The target is a bacterial nucleotide modification associated domain-containing protein, possibly a single domain of it: MKNETQNAPHSPAVAVLCVRDDSIYKSMPECDCYDAARDARSYRGSLPVVAHPPCRLWGNLYKFARAENPDAERALGVWCAGRVQALGGVLEHPAGSKLWPAAGLPYPGERDEFGGWTLAMPQYWLGHLAEKATWFYIVGIGPRDLPPVDLVLGEPSHVVGNAHGKRRADPTYKPTITKSAREATPPRLARWLVDLARQCRKGGEA

The starting binder is a 113-residue nanobody: DVQLQASGGGSVQAGGSLRLSCVASQNIIYIPVMGWYRQVPGSQRERVALIAFKSTKYAGSVEGRFTISRDNAKNSIYLQMNNLKPEDSAVYYCRAVDNRSYWGQGTQVTVSS

Predicted complex (target, then binder):
């Protein structure tokens, strides 16, 4: 084969931190994935980052969350924010996450010393079954330069919370999303986050 | 909360033009989706035009005649409406959307034959 480099596996372009074992990112050749077996804190490369640190210890009900090692799990969230600040990329968490004050991250409408900023939008727009209000902390690319995306702007088919007040016969009824589906990153969102992170500059401007 | 103030409505003959403006109380560079909707009494609000990051979308009935634009320095979006038809008569609303939806007050557009 005269042109072997054209058929070689692509080198990773993005490190994806704190992914699930069944993550959609593992099917994407440009992603270097760090799951539970490959600790996110072992990432020593220079690629921009997509980070999904665990969120259960950062919500309003954090005192009821159960984690095997809570201090390490909290430290992982702060560590991921640091990787985004250093290398560029995006950190995804629920809107209102207490990781923001803990790591000094800018609220929507603000900028930090790294040129970082927070985009507030629901994951439903990028294919999630429920609204799932989300904050995306972004370093290395500004709001005007976000990659294009075809947004889904109707009403979601499912709700995140408890739907006990409505019966199936109610015309406004929507089934509750399963925990697994709620936590899965939709393919459209995953694609968009990877594209976004690839455009982020290491230590760069916004 | 984002507060939106729409303006620029009025009466015009068919074939004429109007430009609607919508000014926001916050810096719109951080608002992922903004757009224009319209409503005729007794009907649901219908989406007319959206601007989302670098992308625009239009209702089929206005495509090629209407143009949505953003001016970040003035914290505003606009709807340039050309070749207006009587069926474009409606109250026009601007909208900003992030994790919440924010609506402006309506501005009336009336197109006479």

The site is largely nonpolar. It spans a target strand carrying W117, L119, A120 and M121, the helical residue W125, and a loop running from P143 to L153. The binder's CDR1 lies against target P143, W117 and L119, its CDR2 follows the loop, and its CDR3 covers A120 and M121. Numbering is sequential along each chain and follows no antibody scheme. All structures and outcomes described here are computed, and none has been measured.

## Trial 1: V97A

V97A, in CDR3, is predicted to be helpful and is carried forward. Valine and alanine both rest against target W125, so the contacts do not explain the gain. The smaller side chain may simply fit more easily beside the indole ring.

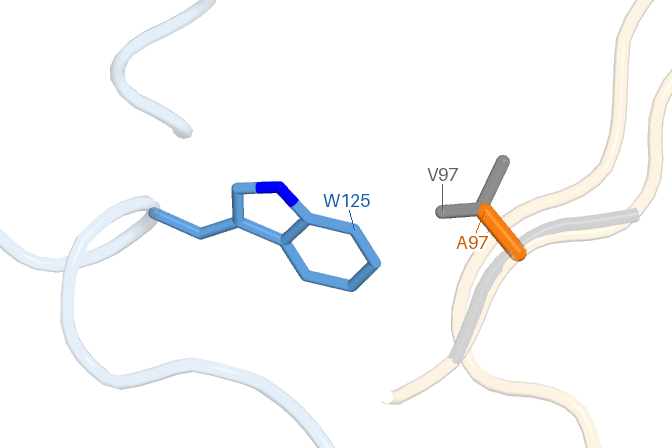
V97A beside target W125, with the old side chain in gray, the new one in orange and the target in blue. The close-ups each come from a single predicted structure, whose polar contacts are dashed; the discussion ignores those that don't recur across predictions.

## Trial 2: Y30K+S55N+N99I

With Y30K+S55N+N99I, one change in each CDR, the design comes out far behind in the prediction. In the running best, binder Y30 lies against target G109, W117 and P143 and hydrogen-bonds to R111. Binder N99 bonds to the backbone of target T134, while binder S55 only grazes the loop. The variant cannot be placed reliably, and the loss cannot be assigned to any one change.

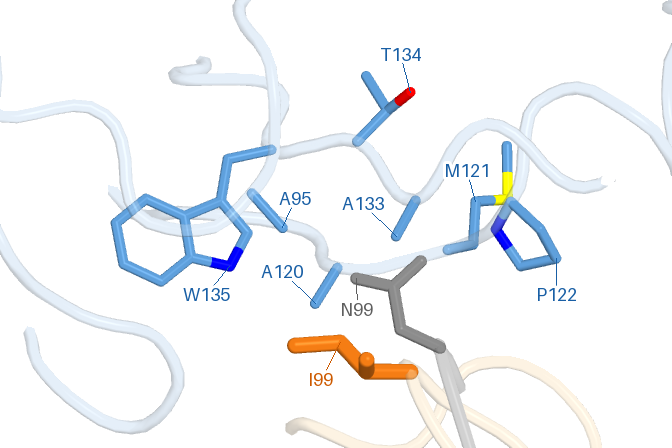
N99I, overlaid on the earlier design's pose, near target A120, M121, A133 and T134.

## Trial 3: P32N

The CDR1 change P32N makes the design far less likely to bind, by the model. The proline nestles against target L119, M121 and W125, whereas the asparagine variant has no dependable binding position. A polar amide probably suits this greasy patch poorly, and the loop may also miss proline's rigidity.

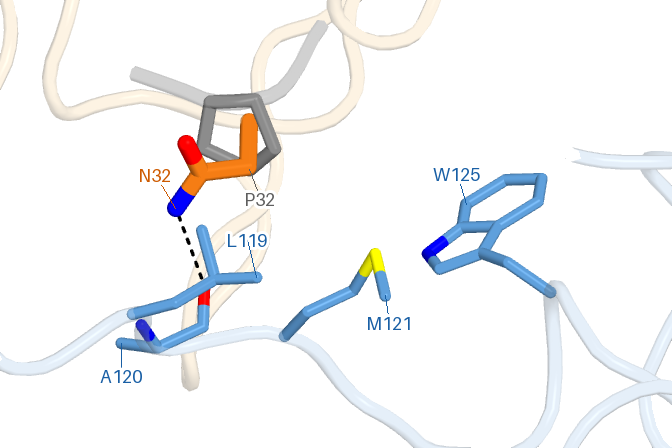
P32N with target L119, A120, M121 and W125.

## Trial 4: Y30R+L50V+N99R

Y30R+L50V+N99R is far inferior by the score. It replaces the same CDR1 tyrosine and CDR3 asparagine as trial 2 and shortens the CDR2 leucine that meets target L153. The modelled complex is too uncertain to show new contacts. Two long, charged arginines may be hard to accommodate, but the changes are not tested separately.

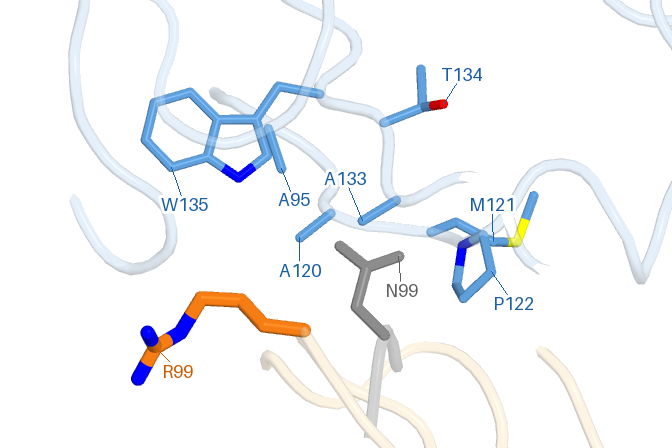
N99R near target A120, M121, A133 and T134.

## Trial 5: I29E+P32Y+D98L

I29E+P32Y+D98L, spanning CDR1 and CDR3, is predicted to be very harmful. Binder E29 keeps target P143 but loses R144, and binder L98 meets target A120 as the aspartate does. Binder Y32 gives up target W125 and reaches L146 and V149, and the whole nanobody shifts. The bulky tyrosine could drive that movement, although its effect is not isolated.

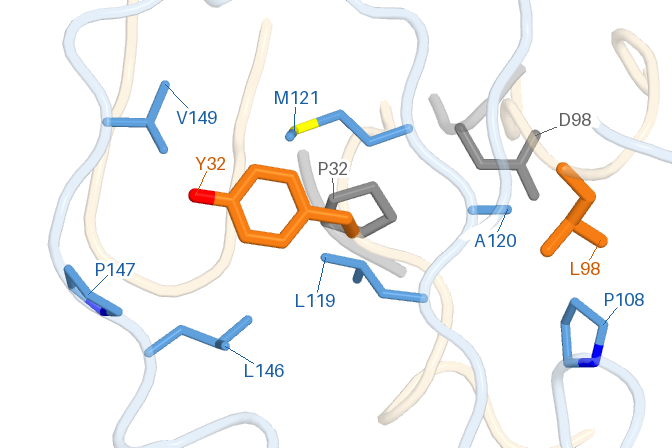
P32Y+D98L with target L119, A120, M121, L146 and V149.

## Trial 6: Y30L

Y30L, in CDR1, comes out behind in the prediction. Leucine still touches target W117 and P143, but the G109 contact and the hydrogen bond to R111 disappear. Binder P32 and A97 also come away from target W125. Nonpolar bulk alone seems insufficient here, where tyrosine offers both a broad ring and a hydroxyl.

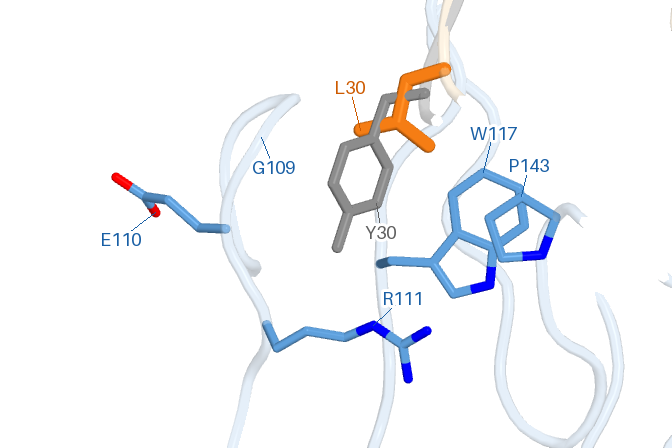
Y30L with target G109, R111, W117 and P143.

## Trial 7: P32R

By the model, P32R leaves the design far less likely to bind. Arginine finds no stable partner in place of the proline's contacts with target L119, M121 and W125. The disturbance spreads along CDR1, as binder I29 loses target P143 and binder Y30 loses its bond to target R111. This suggests that the proline also positions its neighbors.

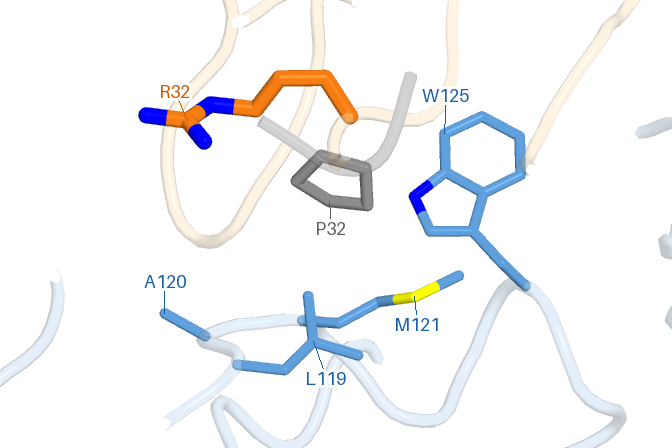
P32R with target L119, A120, M121 and W125.

## Trial 8: I29L+L50F

I29L+L50F is superior by the score and joins V97A in the running best. In CDR1, L29 keeps the isoleucine's contacts with target P143 and R144. In CDR2, F50 stays on target L153, which binder V33 now reaches too. Closer packing around that leucine is a plausible reason, but either change could be responsible.

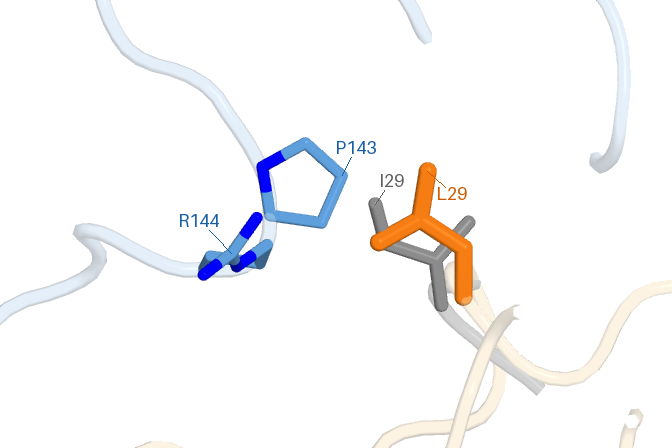
I29L beside target P143 and R144.

## Trial 9: F53W+K54S+S55M

The CDR2 changes F53W+K54S+S55M come out ahead in the prediction, and all are kept. Like the phenylalanine, W53 contacts target M121, L146, L151 and W192. It gives up target L119 and V149 but adds a hydrogen bond to the P147 backbone, which its indole NH can supply. Binder M55 lies across target P148, V149 and L151, where serine only brushes P148. Binder S54 drops the lysine's contact with target D145. This trial alone does not apportion the gain.

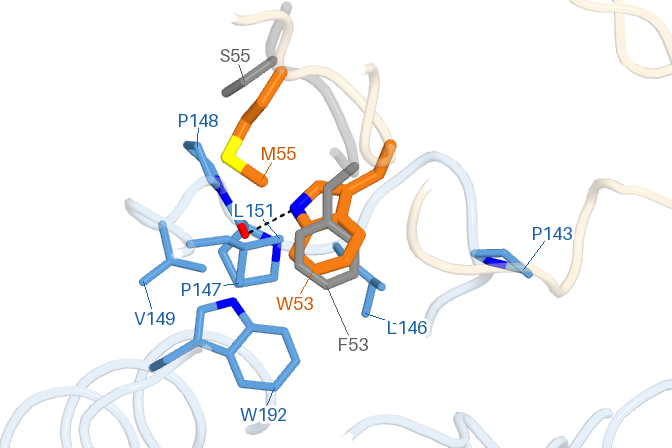
F53W+S55M with target L146, P147, P148, V149, L151 and W192.

## Trial 10: P32F+A97V

P32F+A97V is predicted to be strongly harmful. Both original residues touch target W125, and with both enlarged the nanobody has no reliable placement. A97V undoes an earlier gain, but the other results at binder position 32 suggest that losing proline contributes, even with a nonpolar replacement.

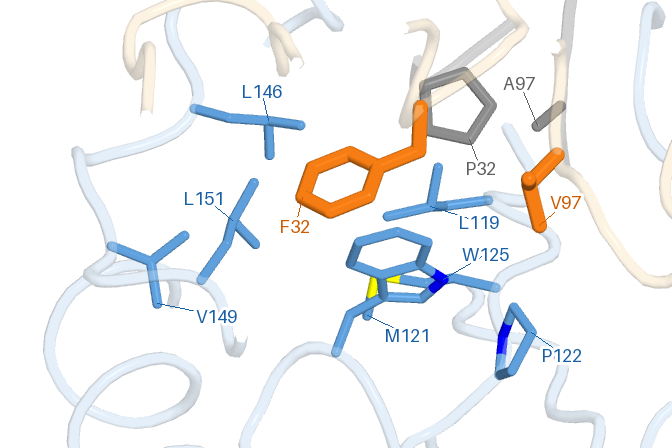
P32F+A97V with target L119, M121, P122 and W125.

## Trial 11: S54N

S54N, in CDR2, is predicted to be harmless but no better, so S54 stays. Serine only skims target L146 and P148, and asparagine only skims R144, consistent with a peripheral position. The salt bridge from binder K57 to target D150 is lost without evident cost.

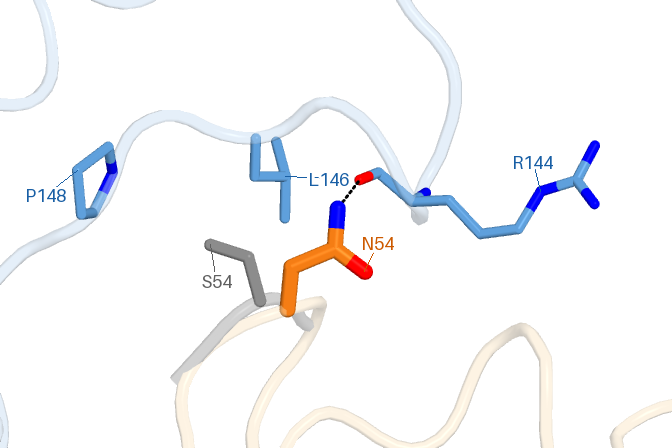
S54N near target R144, L146 and P148.

## Trial 12: M55E

The neighboring change M55E is inferior by the score. Glutamate retains target P148 but loses V149 and L151, and binder W53 also parts from target L151. A carboxylate is probably a poor substitute for methionine against these aliphatic side chains.

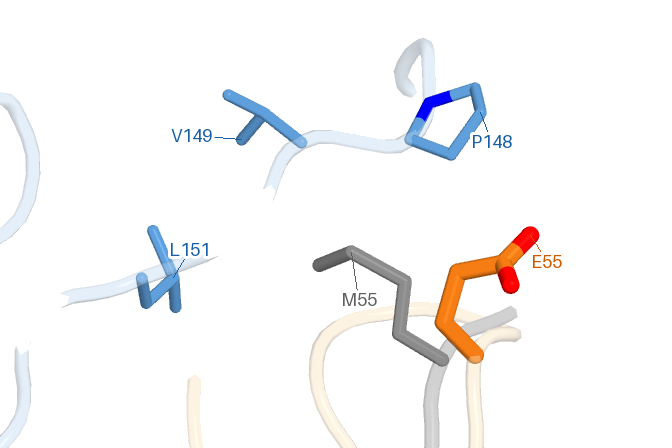
M55E with target P148, V149 and L151.

## Trial 13: N99S

In CDR3, N99S falls far behind the running best in the prediction. Asparagine sits against target A120, M121 and A133 and hydrogen-bonds to the T134 backbone. Serine makes only glancing contacts there and appears too small to fill the space.

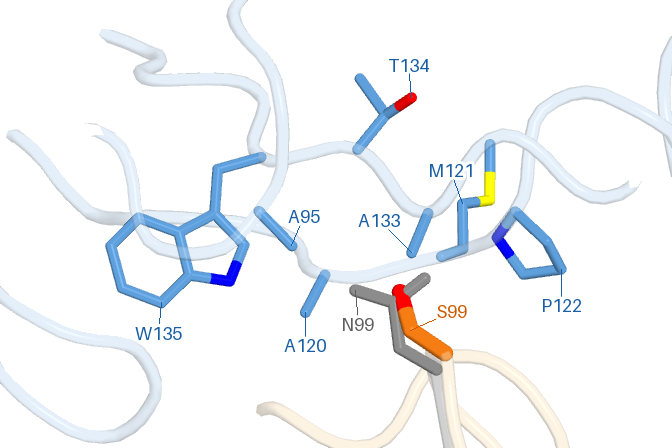
N99S near target A120, M121, A133 and T134.

## Trial 14: N99T

N99T comes out about level in the prediction, and the running best keeps N99. Threonine lacks the bond to target T134 yet preserves the packing against A120, M121 and A133. Since it differs from serine by just a methyl group, filling this space seems to matter more than the hydrogen bond.

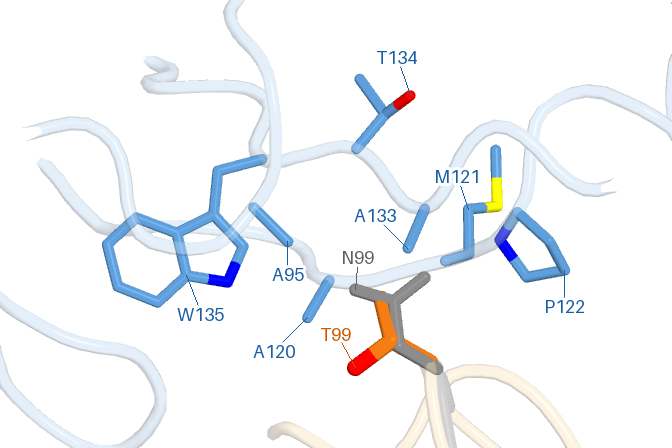
N99T near target A120, M121, A133 and T134.

## Trial 15: W53F

The CDR2 reversion W53F makes the design less likely to bind, by the model. Phenylalanine regains target L119 and V149 but cannot bond to the P147 backbone, and binder M55 loses target L151. This isolates a benefit of tryptophan, plausibly from its hydrogen bond or the fit of its larger ring.

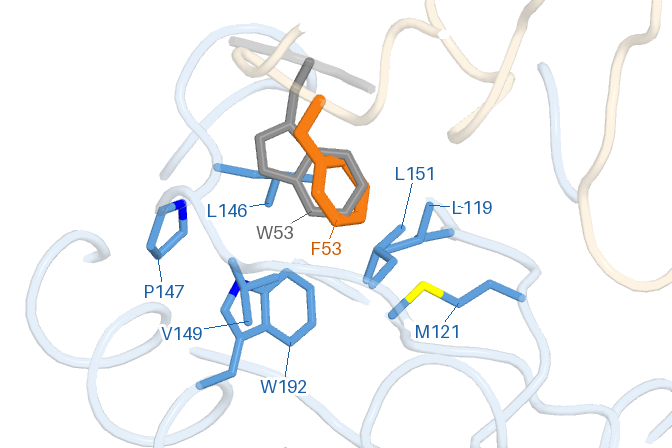
W53F with target L119, M121, L146, P147, V149, L151 and W192.

## The final design

The overall best is the design from trial 9, carrying I29L+L50F+F53W+K54S+S55M+V97A. It comes out far ahead of the start in the prediction, and its interface is modelled with confidence.

Its sequence is: DVQLQASGGGSVQAGGSLRLSCVASQNILYIPVMGWYRQVPGSQRERVAFIAWSMTKYAGSVEGRFTISRDNAKNSIYLQMNNLKPEDSAVYYCRAADNRSYWGQGTQVTVSS

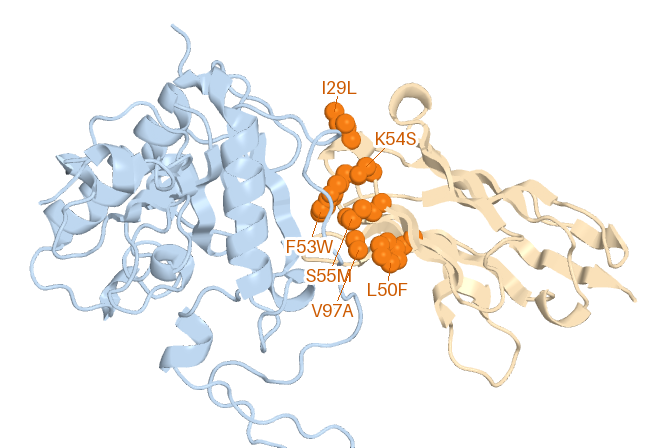
The final complex, with the target in pale blue, the binder in pale orange and the side chains that differ from the start as orange spheres.

## What the target wants

The predictions favor nonpolar packing supported by well-placed hydrogen bonds. In CDR1, they favor tyrosine at 30, against target W117 and P143 and bonded to R111, and proline at 32, on target L119, M121 and W125. In CDR2, they favor tryptophan at 53, bonded to the target P147 backbone, and methionine at 55, across target P148, V149 and L151. In CDR3, they favor a small alanine at 97 and a medium-sized asparagine or threonine at 99. Binder L29 and F50 are supported only as a pair, and position 54 accepts serine or asparagine.

The predictions argue against replacing binder P32, trading Y30 for leucine or W53 for phenylalanine, placing a negative charge at 55, or shrinking 99 to serine. Positive charges at 30 and isoleucine or arginine at 99 are also suspect, although they appear only alongside other changes.